# How a Minibinder Meets a CBM-cenC Domain-Containing Protein

The target is a CBM-cenC domain-containing protein from Pseudomonas; the sequence shown may be one domain of it.

Target sequence: MDEVELTEVSEPKPTTPTTPTVPSTLAWNFENGAAGWAGFHGTTRLVALGGNTGTSLESYARLYEGSGASIPLQGKVQGGFGYRLAADVMIGRNATIKGLTYGYLYLEDTSGQGRYLPLGMSGTVGGAWSRLQQDVQIPAGTYRRVELLVLGTRKEQSLYLDNVSFNRL

Starting design, a minibinder: GPKEEAKKLLEEMAKSAKGIVEKSEIVVKLMYKSTVDDLEEIAEVLQKYIDEAMKNPDDEEPALIIMTLRGLLMTALNIIKKRTQ

Modelled complex:
């Protein structure tokens, strides 16, 4: 309703955001498509894998070690806040192969200067899902481009991604 | 200059994760002040230190070092691409 006096009184000076509030939760289960996720130095497709009902995103036809998938998030993430990445990740299907998966948040400020913030690393074995999870504090500021990336493993192996969330803390 | 300062910080970061986030922020700023030729040299140094750290990837400190240096390498390569495309 109407009277937002308390909201205006509590509208203080947080150290950071002066922009409209963006969503506090972002999540992708790939049941209704890739939802904006695309290949990063490779290609993606949706696949049905047993064990996790429904579909997952597969990074394949990969150009480099550390290829993967990314999604643009500009306008959906606020500088100056903490966020938590969580994702189910799997490499290939060969249980004798180990690999590393890692997350990054790409941030590009209004002057065009960008950088990649680390969002954790997980060791995994082929054919087994593992959990990639990391909290990060996004530096204060306004960003004209933001991309969330989940990358990893040898270029010859697929990387599978599911149940991804990137939530404001 | 910016290249020499960046290389000094990279050497420190390759040896220890202490203060690595702050040092990486400084390196990013130095990279944006560097020429393409100097960025290519910085990228070579980054790759060298990543390869060294990958010899023991299971320990937690090397893992953080690897993650940070890979982010800086991707940043350097992105700058080079923007300036040469």
């Amino acid at each position: 309703m109407d009277e937002v006096e308390l909201t205006e009184v509590s509208e203080p000076k947080p150290t950071t955001p002066t922009t409209p509030t963006v969503p506090s939760t972002l999540a992708w289960n790939f049941e209704n498509g890739a939802a904006g996720w695309a290949g990063f130095h490779g290609t993606t497709r949706l696949v049905a894998l047993g064990g996790n009902t429904g579909t997952s995103l597969e990074s394949y036809a990969r150009l480099y070690e550390g290829s993967g998938a990314s999604i643009p998030l500009q306008g959906k993430v606020q500088g100056g806040f903490g966020y938590r990445l969580a994702a189910d990740v799997m490499i290939g299907r060969n249980a004798t192969i180990k690999g590393l998966t890692y997350g990054y948040l790409y941030l590009e400020d209004t002057s065009g200067q960008g950088r990649y913030l680390p969002l954790g690393m997980s060791g995994t074995v082929g054919g087994a899902w593992s959990r990639l999870q990391q909290d990060v504090q996004i530096p204060a500021g306004t960003y004209r481009r933001v991309e969330l990336l989940v990358l990893g493993t040898r270029k010859e192996q697929s990387l599978y991604l599911d149940n991804v969330s990137f939530n404001r803390l | 200059g910016p290249k020499e300062e960046a290389k000094k910080l990279l050497e420190e970061m390759a040896k220890s994760a202490k203060g690595i986030v702050e040092k990486s922020e400084i390196v990013v700023k130095l990279m944006y002040k560097s020429t393409v030729d100097d960025l290519e040299e910085i990228a070579e140094v980054l790759q060298k230190y990543i390869d060294e750290a990958m010899k023991n990837p299971d320990d937690e400190e090397p893992a953080l070092i690897i993650m940070t240096l890979r982010g800086l390498l991707m940043t350097a390569l992105n700058i080079i691409k923007k300036r040469t495309q």

Every structure and every change in binding described here is computed, by a model that judges predicted interfaces, and none has been measured.

## 1. E25V/Y32T

This mutant carries two substitutions on the binder's helix 2, E25V and Y32T. Predicted affinity is far lower than for the starting design, which remains the template. In the template, Glu25 forms a salt bridge with the target's Arg115, while Tyr32 packs against Gln113 and its side chain hydrogen-bonds to the backbone of Gly114. Neither Val25 nor Thr32 keeps a steady contact with the target, and the neighbouring binder residue Val28 also loses its packing on Arg115. A likely reason is that valine has no charge to offer an arginine and threonine is much smaller than tyrosine, but the pair does not show which loss matters more.

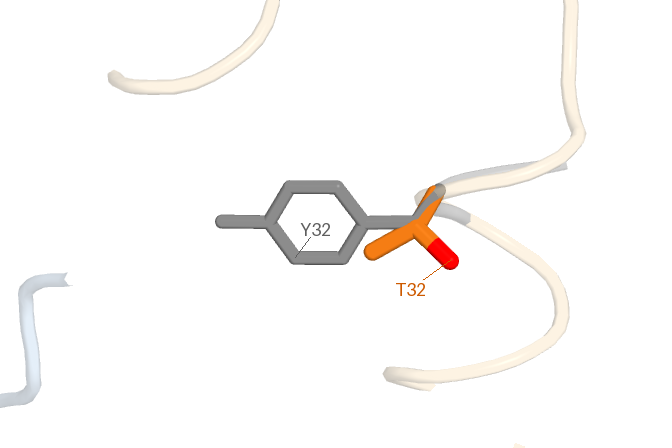
Close-up of Y32T, with the old binder laid onto the new pose: the old side chain is gray and the new one orange, and no target residue, which would be blue, is close enough to be drawn. These views use one predicted model apiece and draw its polar contacts as dashes; some don't hold up in repeat predictions, and the text doesn't count them.

## 2. E25D/Y32N

The same two helix 2 positions now receive E25D and Y32N, both closer in polarity to what they replace. The mutant is again predicted to bind far more weakly, so the template does not change. Asp25 keeps the salt bridge with the target's Arg115. Asn32 still packs on Gln113, but the side-chain hydrogen bond to the backbone of Gly114 is gone. With the salt bridge still modelled, the lost hydrogen bond and the smaller side chain at position 32 are the more visible deficit. That remains an inference, since aspartate is also shorter than glutamate and the two substitutions are not separated.

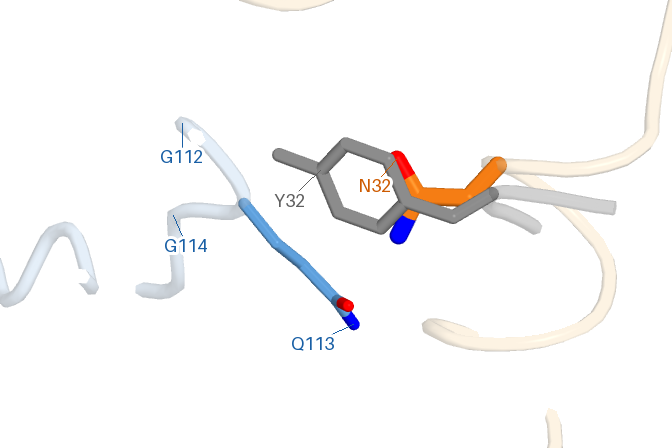
Close-up of Y32N with the target's Gly112, Gln113 and Gly114.

## 3. M67L/N78R

Both substitutions, M67L and N78R, lie on helix 4 of the binder. Predicted affinity is higher, and the two are carried forward together as the new template. Met67 packs on the target's Tyr102, Tyr104, Pro118, Gly120 and Met121, and its backbone hydrogen-bonds to Tyr104. Leu67 keeps all of this except the contact with Met121. Position 78 changes more: Asn78 has only a hydrogen bond to Tyr106, whereas Arg78 hydrogen-bonds to Tyr106 and Tyr116, packs on both and forms a salt bridge with Glu147, despite lying near the like-charged Arg145. The longer, charged side chain probably contributes to the gain, although the pair leaves its share unproven.

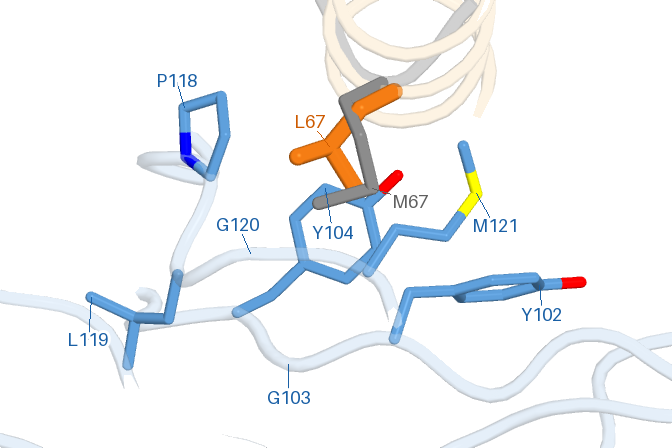
Close-up of M67L with the target's Tyr102, Gly103, Tyr104, Pro118, Leu119, Gly120 and Met121.

## 4. V28L/R70M

Here V28L on helix 2 is combined with R70M on helix 4. The mutant's predicted affinity is lower, and the template stands. Leu28 packs on the target's Arg115 just as Val28 does. Arg70, by contrast, both packs on Tyr102 and forms a salt bridge with Glu65; Met70 keeps the packing but, being uncharged, cannot keep the salt bridge. That is the plainest candidate for the loss. Other contacts shift as well: the binder's Met74 no longer packs on Leu151, Arg78 no longer packs on Tyr116, and Lys82 comes close to the target's like-charged Arg144.

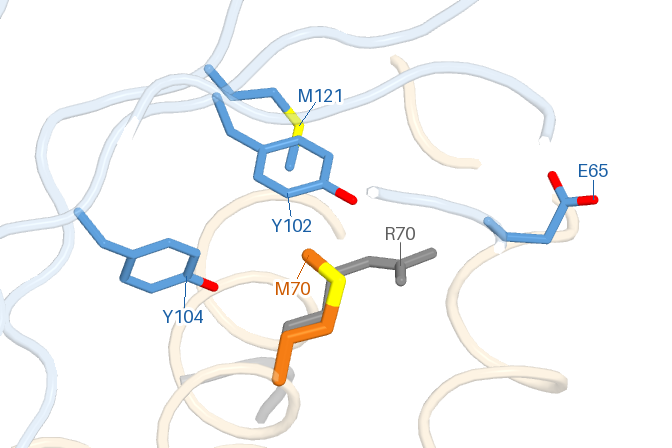
Close-up of R70M with the target's Glu65, Tyr102, Tyr104 and Met121.

## 5. G71R/K82Y

This mutant places two larger side chains on helix 4, G71R and K82Y. Predicted affinity falls a long way, and neither substitution is kept. In the template, Gly71 lies lightly against the target's Tyr104 and Tyr116. Lys82 does much more, with a hydrogen bond to Tyr106, a salt bridge with Glu108 and a side-chain hydrogen bond to the backbone of Gly112. For the mutant, the model finds no placement of the binder reliable enough for its contacts to be read. Arginine's bulk in place of glycine, or the loss of lysine's positive charge beside Glu108, could each be responsible, and nothing here decides between them.

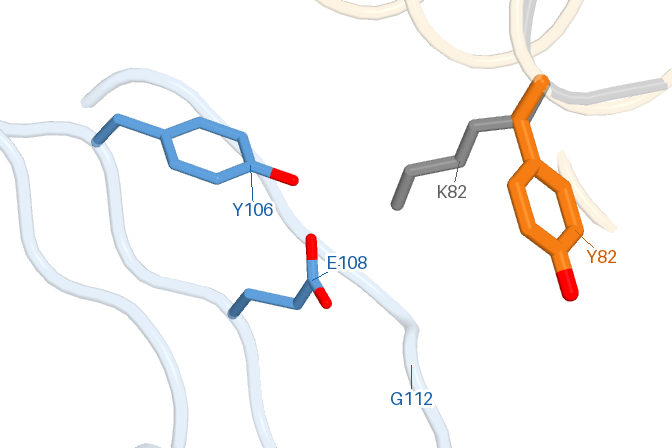
Close-up of K82Y, with the variant laid onto the earlier design's pose, showing the target's Tyr106, Glu108 and Gly112.

## 6. E25R/T75V

E25R on helix 2 is paired with T75V on helix 4. The result is a far lower predicted affinity, and the template is retained. Glu25 has its salt bridge with the target's Arg115; Arg25 has no steady contact, as might be expected when a positive charge replaces a negative one opposite an arginine. Thr75 only grazes Gly114, Arg115 and Tyr116, while Val75 packs on Tyr116. That small gain accompanies losses elsewhere on helix 4: Leu67 no longer packs on Tyr104, Arg78 no longer packs on Tyr116, and Lys82 loses its hydrogen bond to the backbone of Gly112.

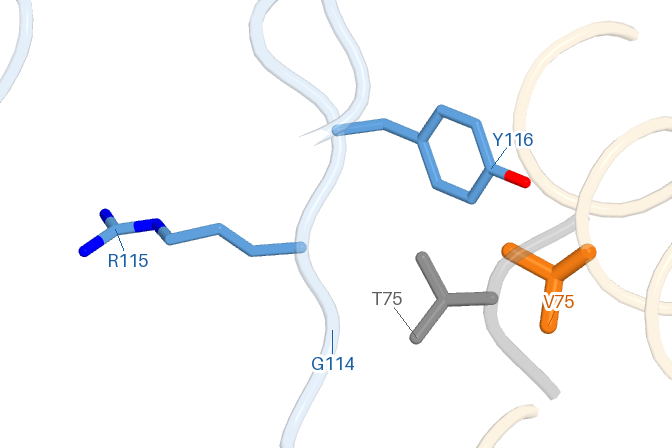
Close-up of T75V with the target's Gly114, Arg115 and Tyr116.

## 7. L67K/R78K

Two lysines enter helix 4 through L67K and R78K. Predicted affinity is far lower, leaving the template as it was. Lys67 keeps its backbone hydrogen bond to the target's Tyr104 and its packing on Pro118 and Gly120, but gives up packing on Tyr102 and Tyr104. Lys78 still packs on Tyr106 and Tyr116, yet it loses the hydrogen bonds to both and the salt bridge with Glu147, while staying close to Arg145. A charged side chain is probably a poor match for the largely nonpolar surroundings of position 67. At position 78, positive charge alone does not preserve what arginine does.

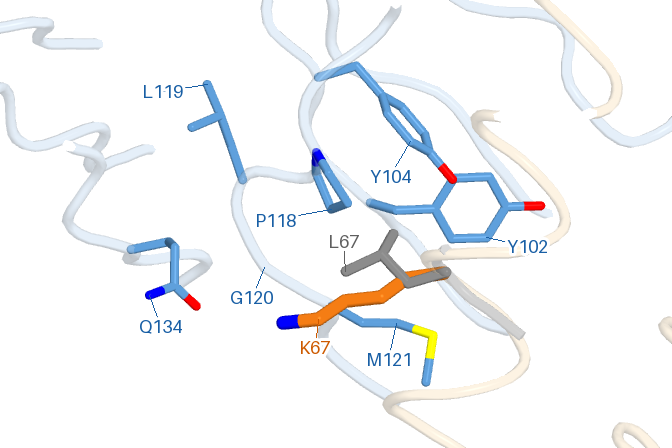
Close-up of L67K with the target's Tyr102, Tyr104, Pro118, Leu119, Gly120, Met121 and Gln134.

## 8. R70F/M74H

On helix 4, the substitutions are R70F and M74H. This mutant also has a far lower predicted affinity and is set aside. Phe70 packs on the target's Glu65 and Tyr102, but the salt bridge that Arg70 makes with Glu65 disappears. His74 retains contact with Phe40, Tyr116 and Leu151 and loses Tyr104. Ala63 gains packing on Met121 and Gly71 gains a backbone hydrogen bond to Tyr104, while Val28, Met54 and Arg78 each lose a packing contact. An aromatic ring can cover Glu65 but cannot neutralize it, which may explain part of the drop.

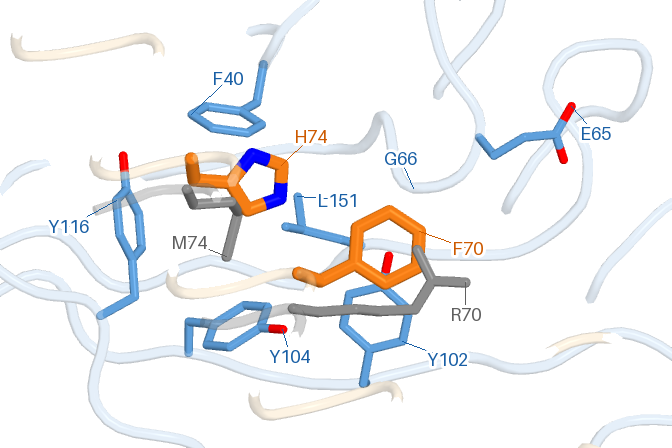
Close-up of M74H and R70F with the target's Phe40, Glu65, Gly66, Tyr102, Tyr104, Tyr116 and Leu151.

## 9. Y32N/R78W

Y32N, on helix 2, is tried again, this time with R78W on helix 4. Predicted affinity drops far below that of the template, which is unchanged. Asn32 packs on the target's Gln113 without the hydrogen bond to the backbone of Gly114, as before. Trp78 keeps a hydrogen bond to Tyr106 and packs on it, but loses both contacts with Tyr116 and the salt bridge with Glu147. Tryptophan is large and aromatic but uncharged, so it cannot replace the arginine's ionic contact. The share of the loss due to each substitution stays open.

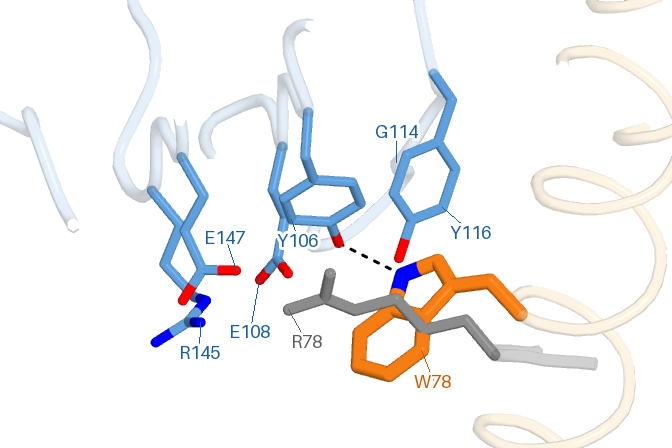
Close-up of R78W with the target's Tyr106, Glu108, Gly114, Tyr116, Arg145 and Glu147.

## 10. Y32S/R78E

The substitutions are Y32S on helix 2 and R78E on helix 4, the second a reversal of charge. Modelled binding is far weaker, and the template carries on without them. Ser32 has little more than a glancing contact with the target's Gln113. Glu78 retains the hydrogen bond to Tyr106 and packs on it, but loses Tyr116 and the salt bridge with Glu147, and now lies near the like-charged Glu108. That repulsion is a reasonable partial explanation. Ile66 gains packing on Tyr102, while Lys82 moves close to two positive residues, Arg144 and Arg145.

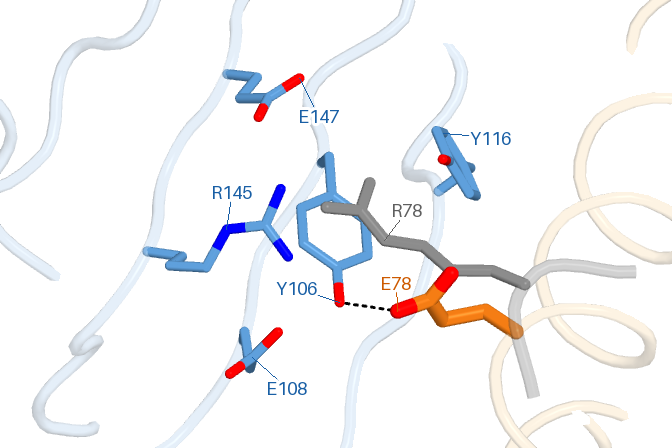
Close-up of R78E with the target's Tyr106, Glu108, Tyr116, Arg145 and Glu147.

## 11. T68Y/M74L

Helix 4 is changed at two places, T68Y and M74L. Predicted affinity is higher, and both substitutions join M67L and N78R in the new template. Thr68 merely brushes the target's Pro118, whereas Tyr68 packs on it. Leu74 keeps Met74's packing on Phe40, Tyr104 and Tyr116 but loses Leu151. Elsewhere, Ala63 gains packing on Met121 and Gly71 gains a backbone hydrogen bond to Tyr104, while Met54 loses Leu100. The larger aromatic surface against proline is a plausible source of the gain, though the two substitutions are not tested apart.

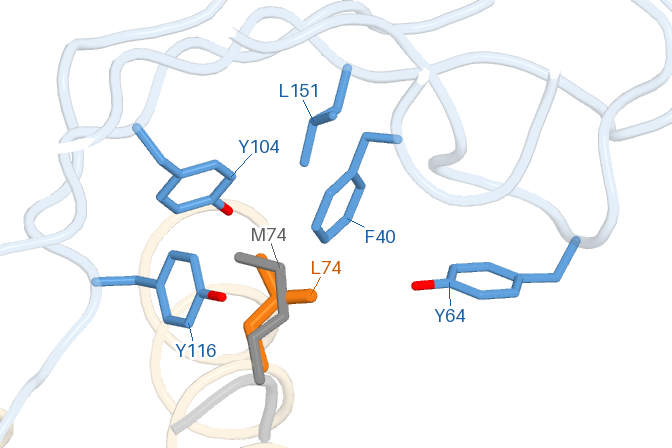
Close-up of M74L with the target's Phe40, Tyr64, Tyr104, Tyr116 and Leu151.

## 12. L67H/G71L

This mutant combines L67H and G71L, one helical turn apart on helix 4. Its predicted affinity is far lower, so the template holds. Taken singly, the new contacts look generous. His67 keeps those of Leu67 and adds packing on the target's Met121 and a side-chain hydrogen bond to the backbone of Gly103. Leu71 packs on Tyr104, Tyr116 and Pro118, though the backbone hydrogen bond from position 71 to Tyr104 is lost. The whole binder shifts, however, and Glu25, Val28 and Thr75 all lose their contacts with Arg115. Leucine's added bulk in place of glycine may force that shift.

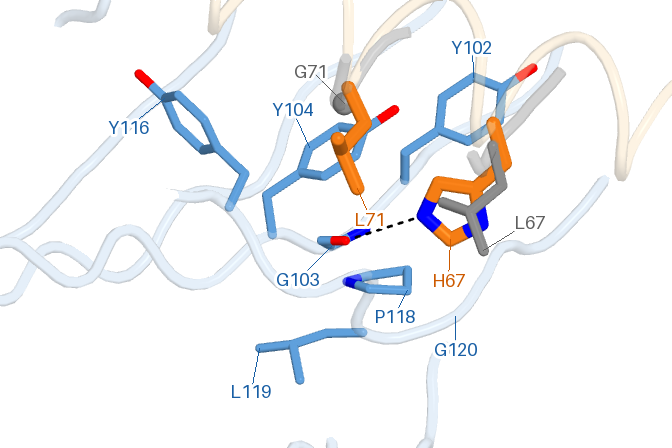
Close-up of L67H and G71L with the target's Tyr102, Gly103, Tyr104, Tyr116, Pro118, Leu119 and Gly120.

## 13. L67M/R78F

L67M restores the starting residue at position 67, and R78F accompanies it on helix 4. Predicted affinity is lower, and neither substitution is adopted. Met67 gains the target's Met121 and loses its packing on Tyr104, while the backbone hydrogen bond to Tyr104 persists. Phe78 packs on Tyr106 and Gly114 but has none of Arg78's hydrogen bonds to Tyr106 and Tyr116, nor its salt bridge with Glu147. Lys82 also loses its salt bridge with Glu108. The lack of charge and hydrogen-bonding groups on phenylalanine is the likelier problem, given how modest the change at position 67 is.

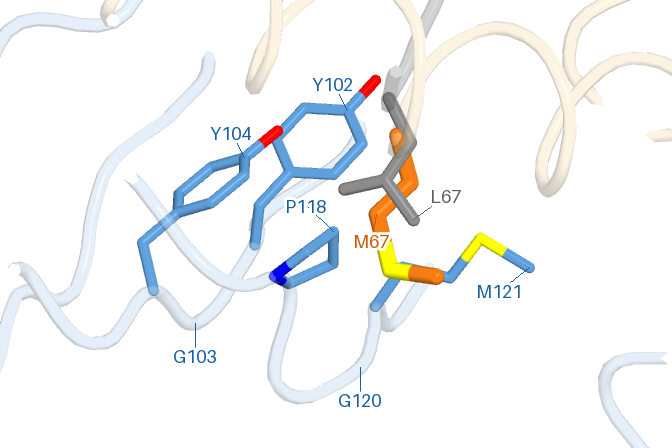
Close-up of L67M with the target's Tyr102, Gly103, Tyr104, Pro118, Gly120 and Met121.

## 14. Y32S/K82E

Y32S on helix 2 returns beside K82E near the end of helix 4. The mutant is predicted to bind less well, and the template is kept. Tyr32 packs on the target's Gln113 and Gly114 and hydrogen-bonds to the latter's backbone; Ser32 only skims Gln113. Lys82 loses its hydrogen bonds to Tyr106 and the backbone of Gly112, and its salt bridge with Glu108 becomes a meeting of like charges once glutamate takes its place. This reversal probably hurts, but Ser32 may too. Arg78 also loses its salt bridge with Glu147.

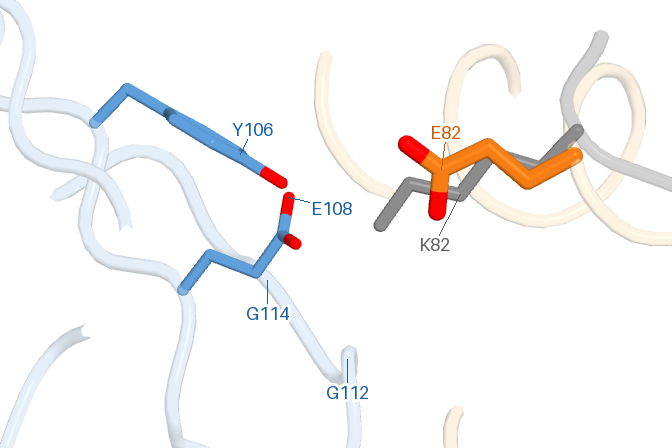
Close-up of K82E with the target's Tyr106, Glu108, Gly112 and Gly114.

## 15. L74K/K82Y

On helix 4, L74K introduces a charge and K82Y removes one. Predicted affinity is far lower, and the template remains in place. Leu74 packs on the target's Phe40, Tyr104 and Tyr116, an aromatic cluster where a lysine is likely to be out of place. Lys82 supplies the contacts with Tyr106, Glu108 and Gly112 already described. As with the earlier mutant containing K82Y, the model cannot settle on a trustworthy placement, so no new contacts can be read. The recurrence casts suspicion on Tyr82, but its partner differs each time and is never absent.

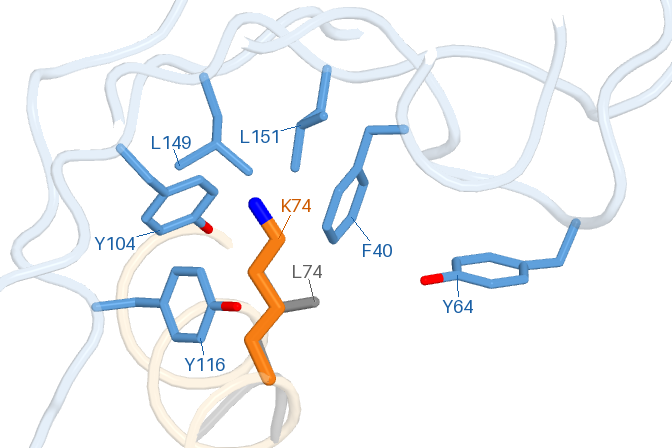
Close-up of L74K, with the variant laid onto the earlier design's pose, showing the target's Phe40, Tyr64, Tyr104, Tyr116, Leu149 and Leu151.

## 16. Y32K/A63P

Y32K on helix 2 is joined by A63P on helix 4. Predicted affinity is again far lower, and the template is not altered. Lys32 packs on the target's Gln113 but loses both the packing on Gly114 and the hydrogen bond to its backbone. Pro63 keeps Ala63's packing on Met121 and adds Leu100, so its contacts do not explain the fall. Proline commonly disturbs helices, which offers one possible reason that a contact list would miss.

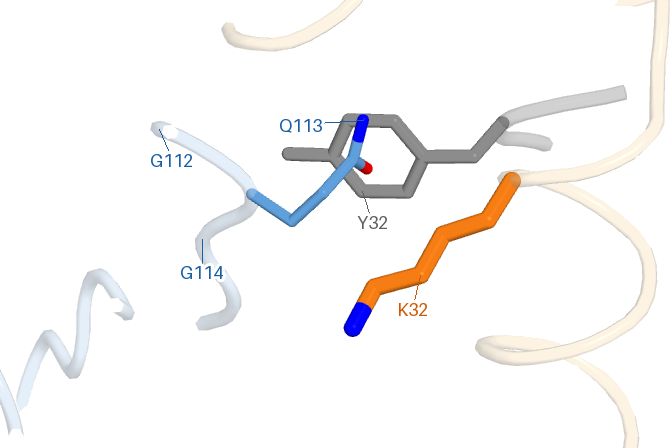
Close-up of Y32K with the target's Gly112, Gln113 and Gly114.

## 17. L67F/K82D

The helix 4 substitutions L67F and K82D enlarge one side chain and reverse the charge of another. The mutant has a far lower predicted affinity, and the template is unaffected. Phe67 keeps every contact of Leu67 and adds the target's Leu119 and Met121. Asp82, however, has no steady contact at all, so the links to Tyr106, Glu108 and Gly112 vanish together; a negative side chain is a poor partner for Glu108. Thr75 also loses its packing on Arg115. The loss at position 82 is the more obvious explanation, though a poor fit of the larger Phe67 cannot be excluded.

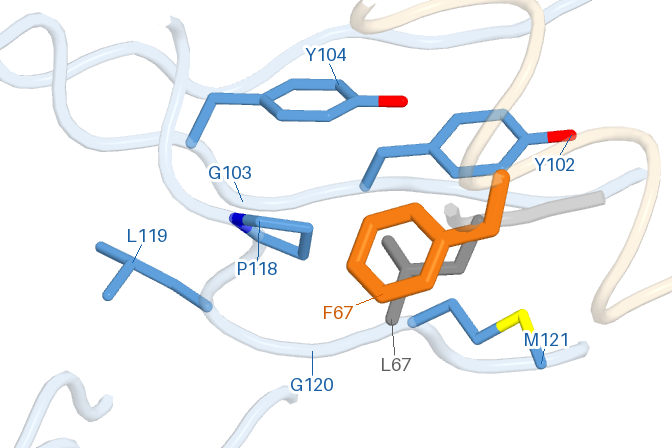
Close-up of L67F with the target's Tyr102, Gly103, Tyr104, Pro118, Leu119, Gly120 and Met121.

## 18. L67M/L74M

L67M and L74M together return two helix 4 positions to their starting residues. Predicted affinity is essentially unchanged, and the template keeps its leucines. Met67 retains Leu67's contacts and adds the target's Met121; Met74 retains Leu74's and adds Leu151. Ala63 gains Leu100, while Gly71 loses its backbone hydrogen bond to Tyr104. Both residues are nonpolar and similar in size, which probably explains why the exchange costs so little. It also hints that the earlier gains owe more to Arg78 and Tyr68 than to the leucines, although offsetting effects could give the same result.

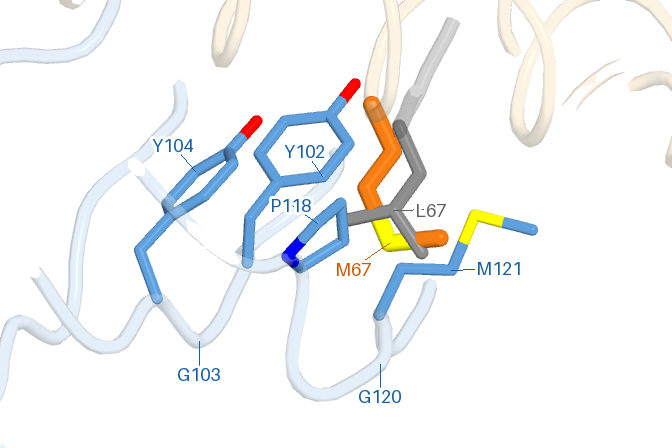
Close-up of L67M with the target's Tyr102, Gly103, Tyr104, Pro118, Gly120 and Met121.

## The overall best design

The best design is the template formed by T68Y/M74L, which differs from the starting design by M67L, T68Y, M74L and N78R. Its predicted affinity is far higher than that of the starting design.

Final design: GPKEEAKKLLEEMAKSAKGIVEKSEIVVKLMYKSTVDDLEEIAEVLQKYIDEAMKNPDDEEPALIILYLRGLLLTALRIIKKRTQ

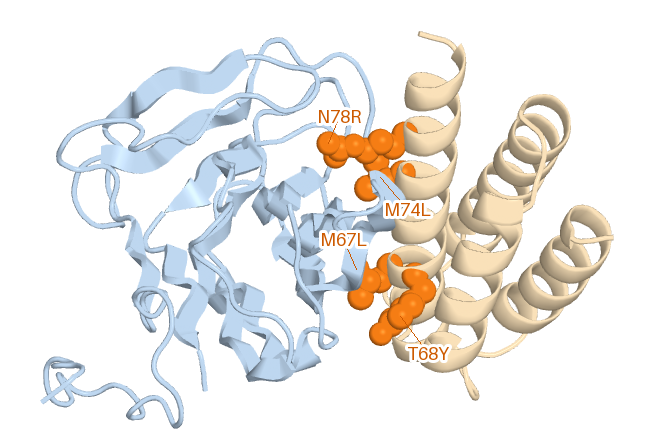
The whole final complex, with the target pale blue, the binder pale orange and the side chains that differ from the start shown as orange spheres.

## What this target wants from a binder

The predictions favor a helix 4 that is nonpolar in the middle and positively charged around it. Positions 67 and 74 face the target's Tyr102, Tyr104, Tyr116, Pro118 and Phe40, and suit leucine or methionine about equally. Lysine and histidine appear only in weaker mutants at both positions, as does phenylalanine at 67, even where contacts increase. Tyrosine at 68, against Pro118, belongs to an improved pair. Glycine at 71 looks worth keeping, since both larger replacements coincide with large losses.

Around this center, arginine at 70 pairs with Glu65, arginine at 78 with Glu147 and the tyrosines Tyr106 and Tyr116, and lysine at 82 with Glu108. Every replacement tried for these three residues accompanies a lower predicted affinity, including lysine at 78. Acidic side chains at 78 and 82 are best avoided, because Glu108 lies close by.

On helix 2, the predictions favor tyrosine at 32, beside Gln113 and Gly114, and glutamate at 25, opposite Arg115. No smaller or charged substitute for the tyrosine does well, but each was tested with a partner, so its own cost is uncertain. The same caution applies to position 25, where even aspartate, which keeps the salt bridge, appears in a much weaker mutant.

The broader lesson is that added contacts are not enough: several mutants gain packing at one position and are still predicted to bind far less well.